Mutating a nanobody against a MarR family transcriptional regulator

The target, a MarR family transcriptional regulator: MADVDADYWTMADIAEHLGIKLRSVHTYRTRGDLPPEDHMIGRTPVWRPATITSWKRPGQGAGGGRPRKDASET

The starting nanobody, numbered sequentially along its chain: QVQLQESGGGLVQAGGSLRLSCAASGNISGIKIDGWYRQAPGKERELVASIIDPDITRYADSVKGRFTISRDNAKNTVYLQMNSLKPEDTAVYYCAAKRFTGRSIRFLSGNDGDYWGQGTQVTVSS

Backbone model:
Amino acid sequence: MADVDADYWTMADIAEHLGIKLRSVHTYRTRGDLPPEDHMIGRTPVWRPATITSWKRPGQGAGGGRPRKDASET
Amino acid sequence: QVQLQESGGGLVQAGGSLRLSCAASGNISGIKIDGWYRQAPGKERELVASIIDPDITRYADSVKGRFTISRDNAKNTVYLQMNSLKPEDTAVYYCAAKRFTGRSIRFLSGNDGDYWGQGTQVTVSS
């Protein structure tokens, strides 16, 4: 599970936290749905965990959910 | 292997300034998390400042406003600028470093560096 005590998460940490594929996190970012990164470390965007844990994924709520079961990522 | 070498320590009067340097050599690719610790006689080693490359910084409360950590990537060197020095700043100062692995990132804390220098003495007289 993603380390909630970390200072920053990468997209791989977000994927682990949400239980989704890394590609799905990239898709959220490409669409502009992911919160803006808090910093860049080199070319790697990073977020404070609280930025992600307070974020409401698109489609949560009335009928729009997008969580996928992905056996290749278990 | 990574080698860290501190320099710039010495004797200084209270109110004075020093700049410590920590030069890194060896397999330094991916070293993105650095810090300065200090240990006074009879005390536990404590974190003074940490930097996540390029400029994300955190300081111990006792040094905020007086000390500045910075990193020069062209020289693979981390600095600690120490201003308004006080006798309680007297200690051996150590630099430490850790690799960024593409996962969860922390400022250094406790004694959690992967690599350590041998230390440099800073003595502040009244």

All structures and binding outcomes here are computed predictions, not laboratory measurements.

Problem: If the binder carried Ile105Val in CDR3, would its predicted binding get stronger?

Solution: Yes, it would. Valine keeps the backbone hydrogen bonds to target Asp7 and Tyr8 and still rests against Tyr8. It no longer reaches target Ile41, and binder Ser104 loses one hydrogen bond to target Asp13, so the contacts do not explain the gain. This mutant becomes the parent, the design on which further mutations are made.

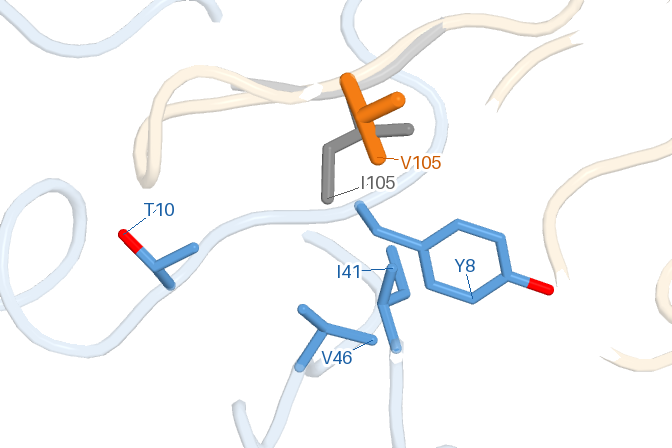
Ile105Val near target Tyr8 and Ile41, with the old side chain gray, the new one orange and target residues blue. Throughout, dashed lines are the polar contacts of just the one model drawn; the text goes by what most predictions agree on, which may be fewer bonds.

Problem: Is Ile56Met, in CDR2, worth pursuing for binding?

Solution: Yes, it is predicted to bind better. Both side chains lie against Tyr8 and His39 on the target's strands. Unbranched, flexible methionine may fit these rings more comfortably, though it gains no new partner. Met56 is carried forward.

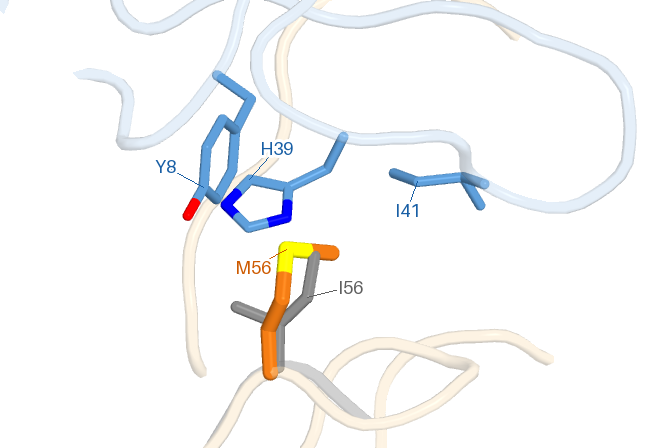
Ile56Met beside target Tyr8, His39 and Ile41.

Problem: Does Arg103Ile, in CDR3, make the binder less effective?

Solution: Yes, predicted binding is weaker. Arginine lies against Ala12 on a target helix and forms salt bridges with Asp13 and Glu16. Uncharged isoleucine only grazes target Thr10 and Asp13. Binder Val105 gains contact with target Ile41, but that apparently cannot replace the salt bridges. The parent stays.

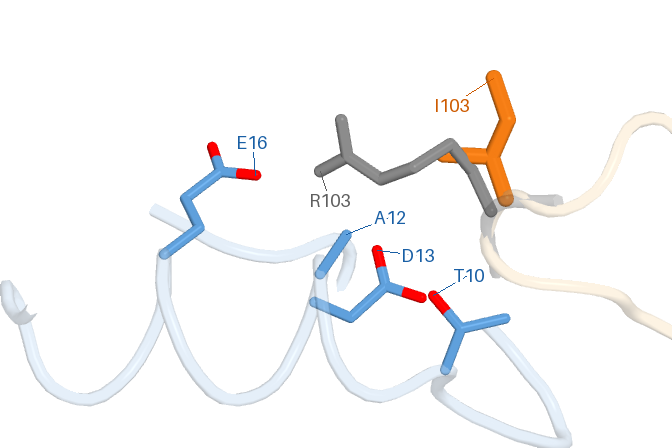
Arg103Ile beside target Thr10, Ala12, Asp13 and Glu16.

Problem: Compared with the parent, does Phe107Tyr in CDR3 improve binding?

Solution: No, predicted binding is on a par. Either ring sits against target Asp7, and the backbone hydrogen bond to that residue persists. The added hydroxyl finds no new partner, and Phe107 is retained.

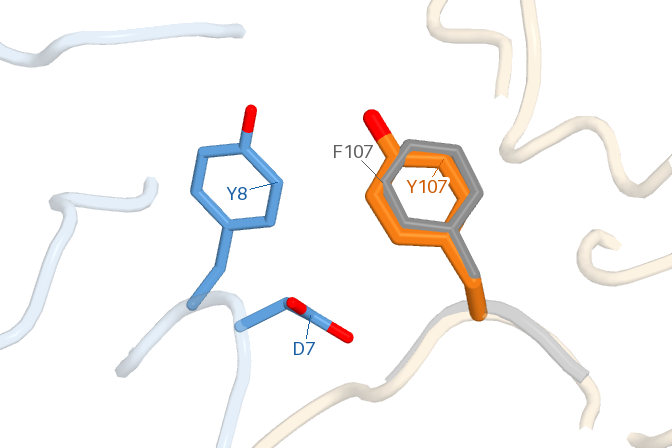
Phe107Tyr beside target Asp7 and Tyr8.

Problem: In what direction, if any, would Arg103Met move binding?

Solution: Downward, in the prediction. Methionine is long and flexible like arginine, yet it merely brushes target Thr10, Ala12, Asp13 and Glu16, and both salt bridges vanish. Reach without positive charge seems insufficient at this acidic patch. Arg103 stays.

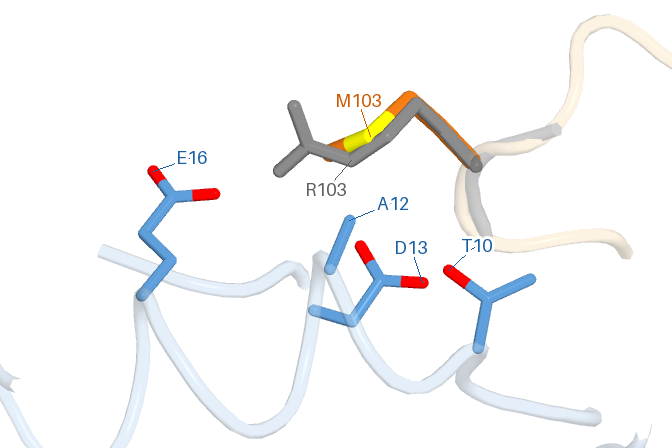
Arg103Met beside target Thr10, Ala12, Asp13 and Glu16.

Problem: If the binder carried Phe107Lys, would binding get stronger?

Solution: No, it is predicted to weaken greatly, and the mutant cannot be placed reliably on the target. Lysine might seem a natural partner for target Asp7, but phenylalanine and tyrosine both fare better. A flat ring may be needed to cover Asp7 or support the CDR3 loop. The parent is unchanged.

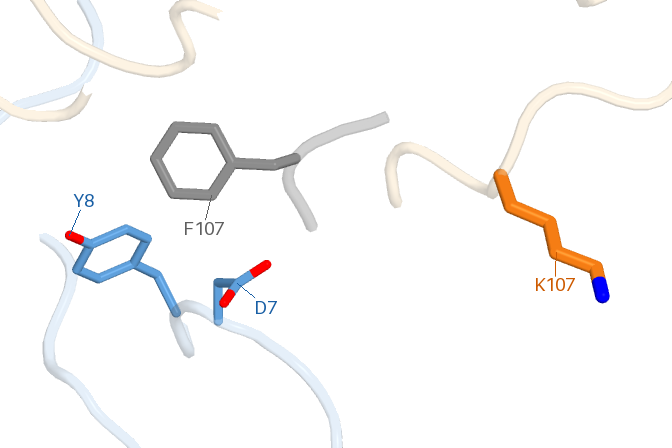
Phe107Lys laid onto the parent's pose, with target Asp7 and Tyr8.

Problem: Is the CDR2 double mutant Asp53Phe with Met56Ser worth pursuing?

Solution: Yes, it is predicted to bind better. Asp53 only skims target Met40, Ile41 and Gly42, whereas phenylalanine settles against Tyr8, His39, Ile41 and Val46, a largely nonpolar surface suited to a ring. Ser56 gives up methionine's contact with target His39 but still touches Tyr8 and now hydrogen bonds to it.

Nearby, binder Asp55 gains a hydrogen bond to target His39, while binder Ile52 and Val105 lose their packing against target Ile41 and Tyr8, respectively. This mutant cannot apportion credit between its two mutations. Both enter the parent.

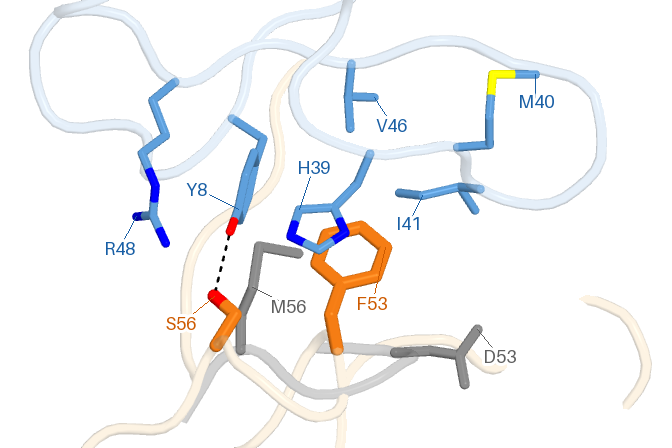
Asp53Phe and Met56Ser, with the old binder laid onto the new pose, near target Tyr8, His39, Ile41 and Val46.

Problem: Do Ser56Phe and CDR3's Phe100Tyr together make the binder less effective?

Solution: Yes, predicted binding is far weaker, with no dependable pose. Phenylalanine at 56 cannot make serine's hydrogen bond to target Tyr8 and may crowd the site. Tyrosine adds a hydroxyl where binder Phe100 nestles against target Thr10, Ile41 and Thr44. Either change or both could be responsible, and neither is kept.

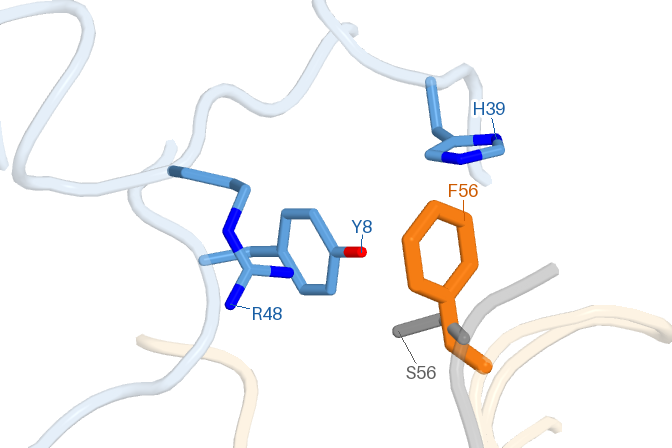
The Ser56Phe site of the double mutant, with target Tyr8, His39 and Arg48.

Problem: Compared with the parent, does Phe53Tyr improve binding?

Solution: Yes, predicted binding improves. The ring leaves target Tyr8 and Val46 and now lies against Ile41 and Gly42, while its packing on His39 gives way to a backbone hydrogen bond. Binder Asp55 loses its hydrogen bond to His39, but three binder positions recover contacts with the target: Ile52 with Ile41, Ser56 with His39 and Val105 with Tyr8. The gain may come from this wider repacking. Tyr53 is carried forward.

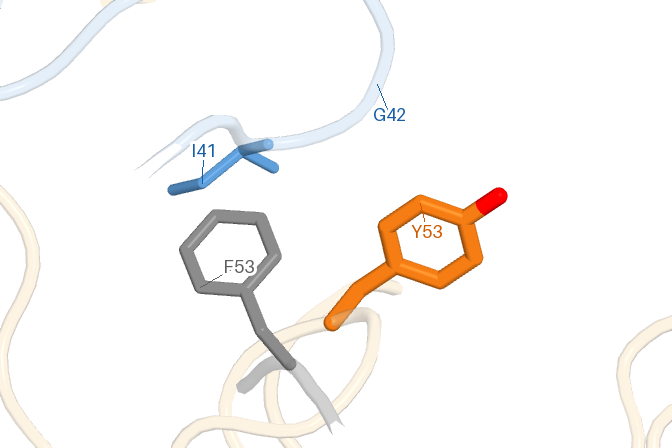
Phe53Tyr, with the old binder laid onto the new pose, beside target Ile41 and Gly42.

Problem: In what direction, if any, would Arg103Ile move binding in this parent?

Solution: Sharply downward in the prediction, leaving no trustworthy pose. The remodelled CDR2 apparently cannot make up for losing the salt bridges to target Asp13 and Glu16. Arg103 remains.

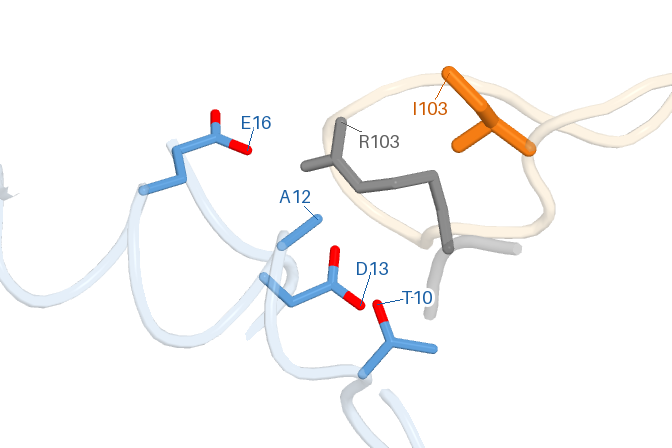
Arg103Ile laid onto the parent's pose, with target Ala12, Asp13 and Glu16.

Problem: If the binder carried Ser56Met, would binding get stronger?

Solution: No, it is expected to weaken. Methionine touches target Tyr8 and His39 just as serine does, but lacks the hydrogen bond to Tyr8. Although it beat isoleucine earlier, a small polar side chain seems better still, at least alongside binder Tyr53. Ser56 is kept.

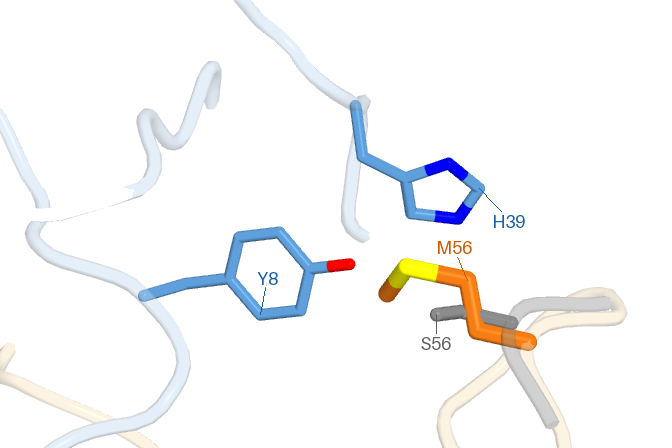
Ser56Met beside target Tyr8 and His39.

Problem: Is Arg103Ile combined with Phe107Tyr worth pursuing?

Solution: No, it is predicted to bind far worse, and its placement is uncertain. Arg103Ile alone does similar damage in this parent, while Phe107Tyr was about neutral in an earlier one. Losing the charge that pairs with target Asp13 and Glu16 is therefore the likely cause. Both mutations are dropped.

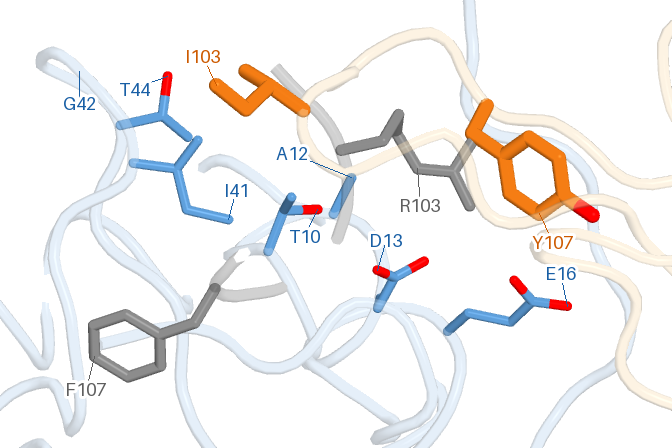
The Arg103Ile and Phe107Tyr mutant, with target residues including Thr10, Ala12, Asp13 and Glu16.

Problem: Does Ser109Arg, in CDR3, make the binder less effective?

Solution: No, it is predicted to be about equally effective. Serine has no consistent contact with the target, and arginine adds a salt bridge to target Asp7. That acid already pairs with binder Arg58, so a second partner may add little. Ser109 stays.

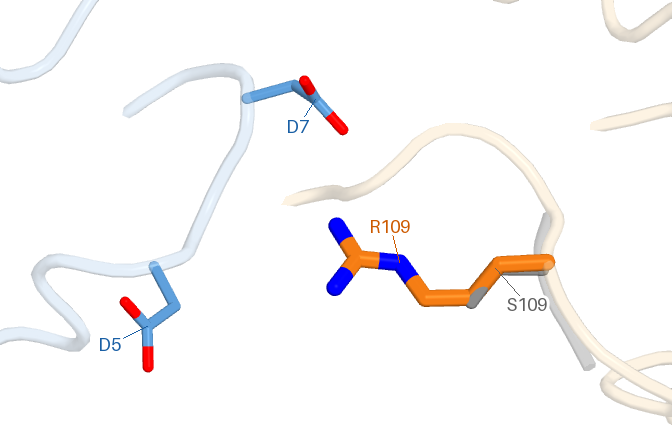
Ser109Arg beside target Asp5 and Asp7.

Problem: Compared with the parent, does Arg58His in CDR2 improve binding?

Solution: No, predicted binding declines steeply, and no reliable pose emerges. Arg58 forms a salt bridge with target Asp7 while sitting near the like charge of target Arg48. Histidine, shorter and mostly neutral, might ease that repulsion but probably forfeits the more valuable bridge. Arg58 is retained.

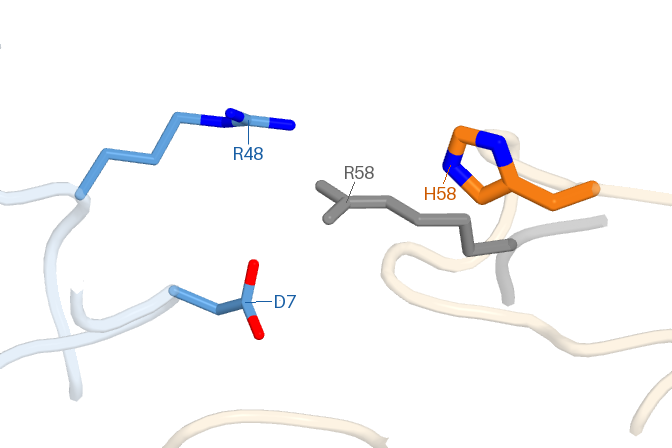
Arg58His beside target Asp7 and Arg48.

Problem: In what direction, if any, would Arg103Val move binding?

Solution: Far downward in the prediction, with no convincing placement on the target. Short, nonpolar valine has neither the reach nor the charge to engage target Asp13 and Glu16. The parent stands.

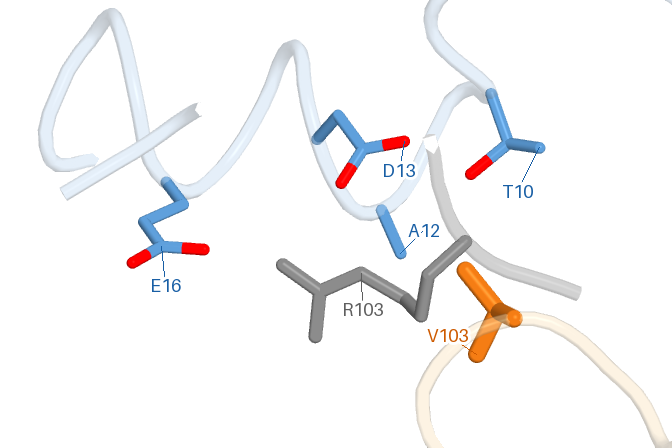
Arg103Val laid onto the parent's pose, with target Ala12, Asp13 and Glu16.

Problem: If the binder carried Arg103Asn, would binding get stronger?

Solution: No, it is predicted to weaken. Asparagine makes only glancing contact with target Thr10 and Asp13. The loss is smaller than with valine or isoleucine in this parent, perhaps because a polar group is better tolerated near acids, but it supplies no salt bridge. Arg103 is kept.

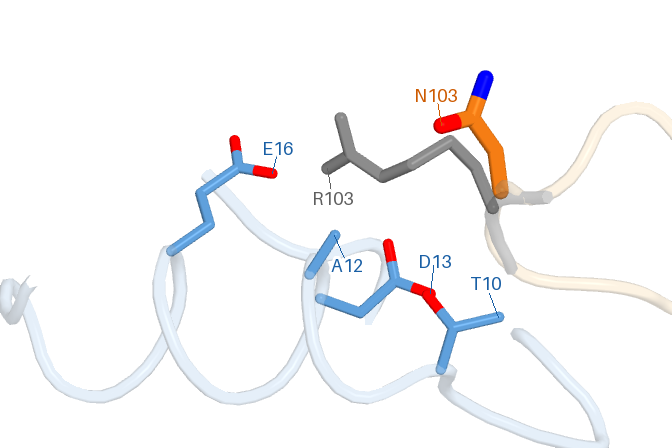
Arg103Asn beside target Thr10, Ala12, Asp13 and Glu16.

The best design overall carries Asp53Tyr, Ile56Ser and Ile105Val. It is predicted to bind far better than the starting nanobody, with moderate confidence in the modelled interface.

Its sequence: QVQLQESGGGLVQAGGSLRLSCAASGNISGIKIDGWYRQAPGKERELVASIIYPDSTRYADSVKGRFTISRDNAKNTVYLQMNSLKPEDTAVYYCAAKRFTGRSVRFLSGNDGDYWGQGTQVTVSS

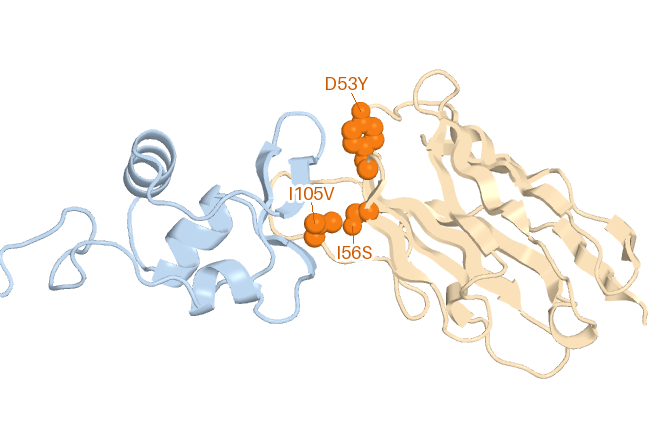
The whole final complex, with the target pale blue, the binder pale orange and side chains that differ from the start as orange spheres.

For this target, the predictions favor long, positively charged side chains facing its acids: binder Arg103 for target Asp13 and Glu16, and binder Arg58 for target Asp7. Binder Arg106 also pairs with target Asp3, though it is never varied. CDR3 holds on through backbone hydrogen bonds from positions 102, 104, 105 and 107 to target Asp7, Tyr8, Thr10 and Asp13. Valine is preferred to isoleucine at 105, and either phenylalanine or tyrosine suits 107.

Around target Tyr8, His39 and Ile41, the predictions favor tyrosine at binder position 53 alongside a small, hydrogen-bonding serine at 56. Binder Lys32, Ile52 and Phe100 also cover target Ile41, though none is tested alone.

The changes to avoid are uncharged replacements for Arg103, histidine at 58, lysine at 107, a return to methionine at 56, and the pairing of Phe56 with Tyr100. Extra positive charge is no general remedy, since an added salt bridge from position 109 brings no clear predicted gain.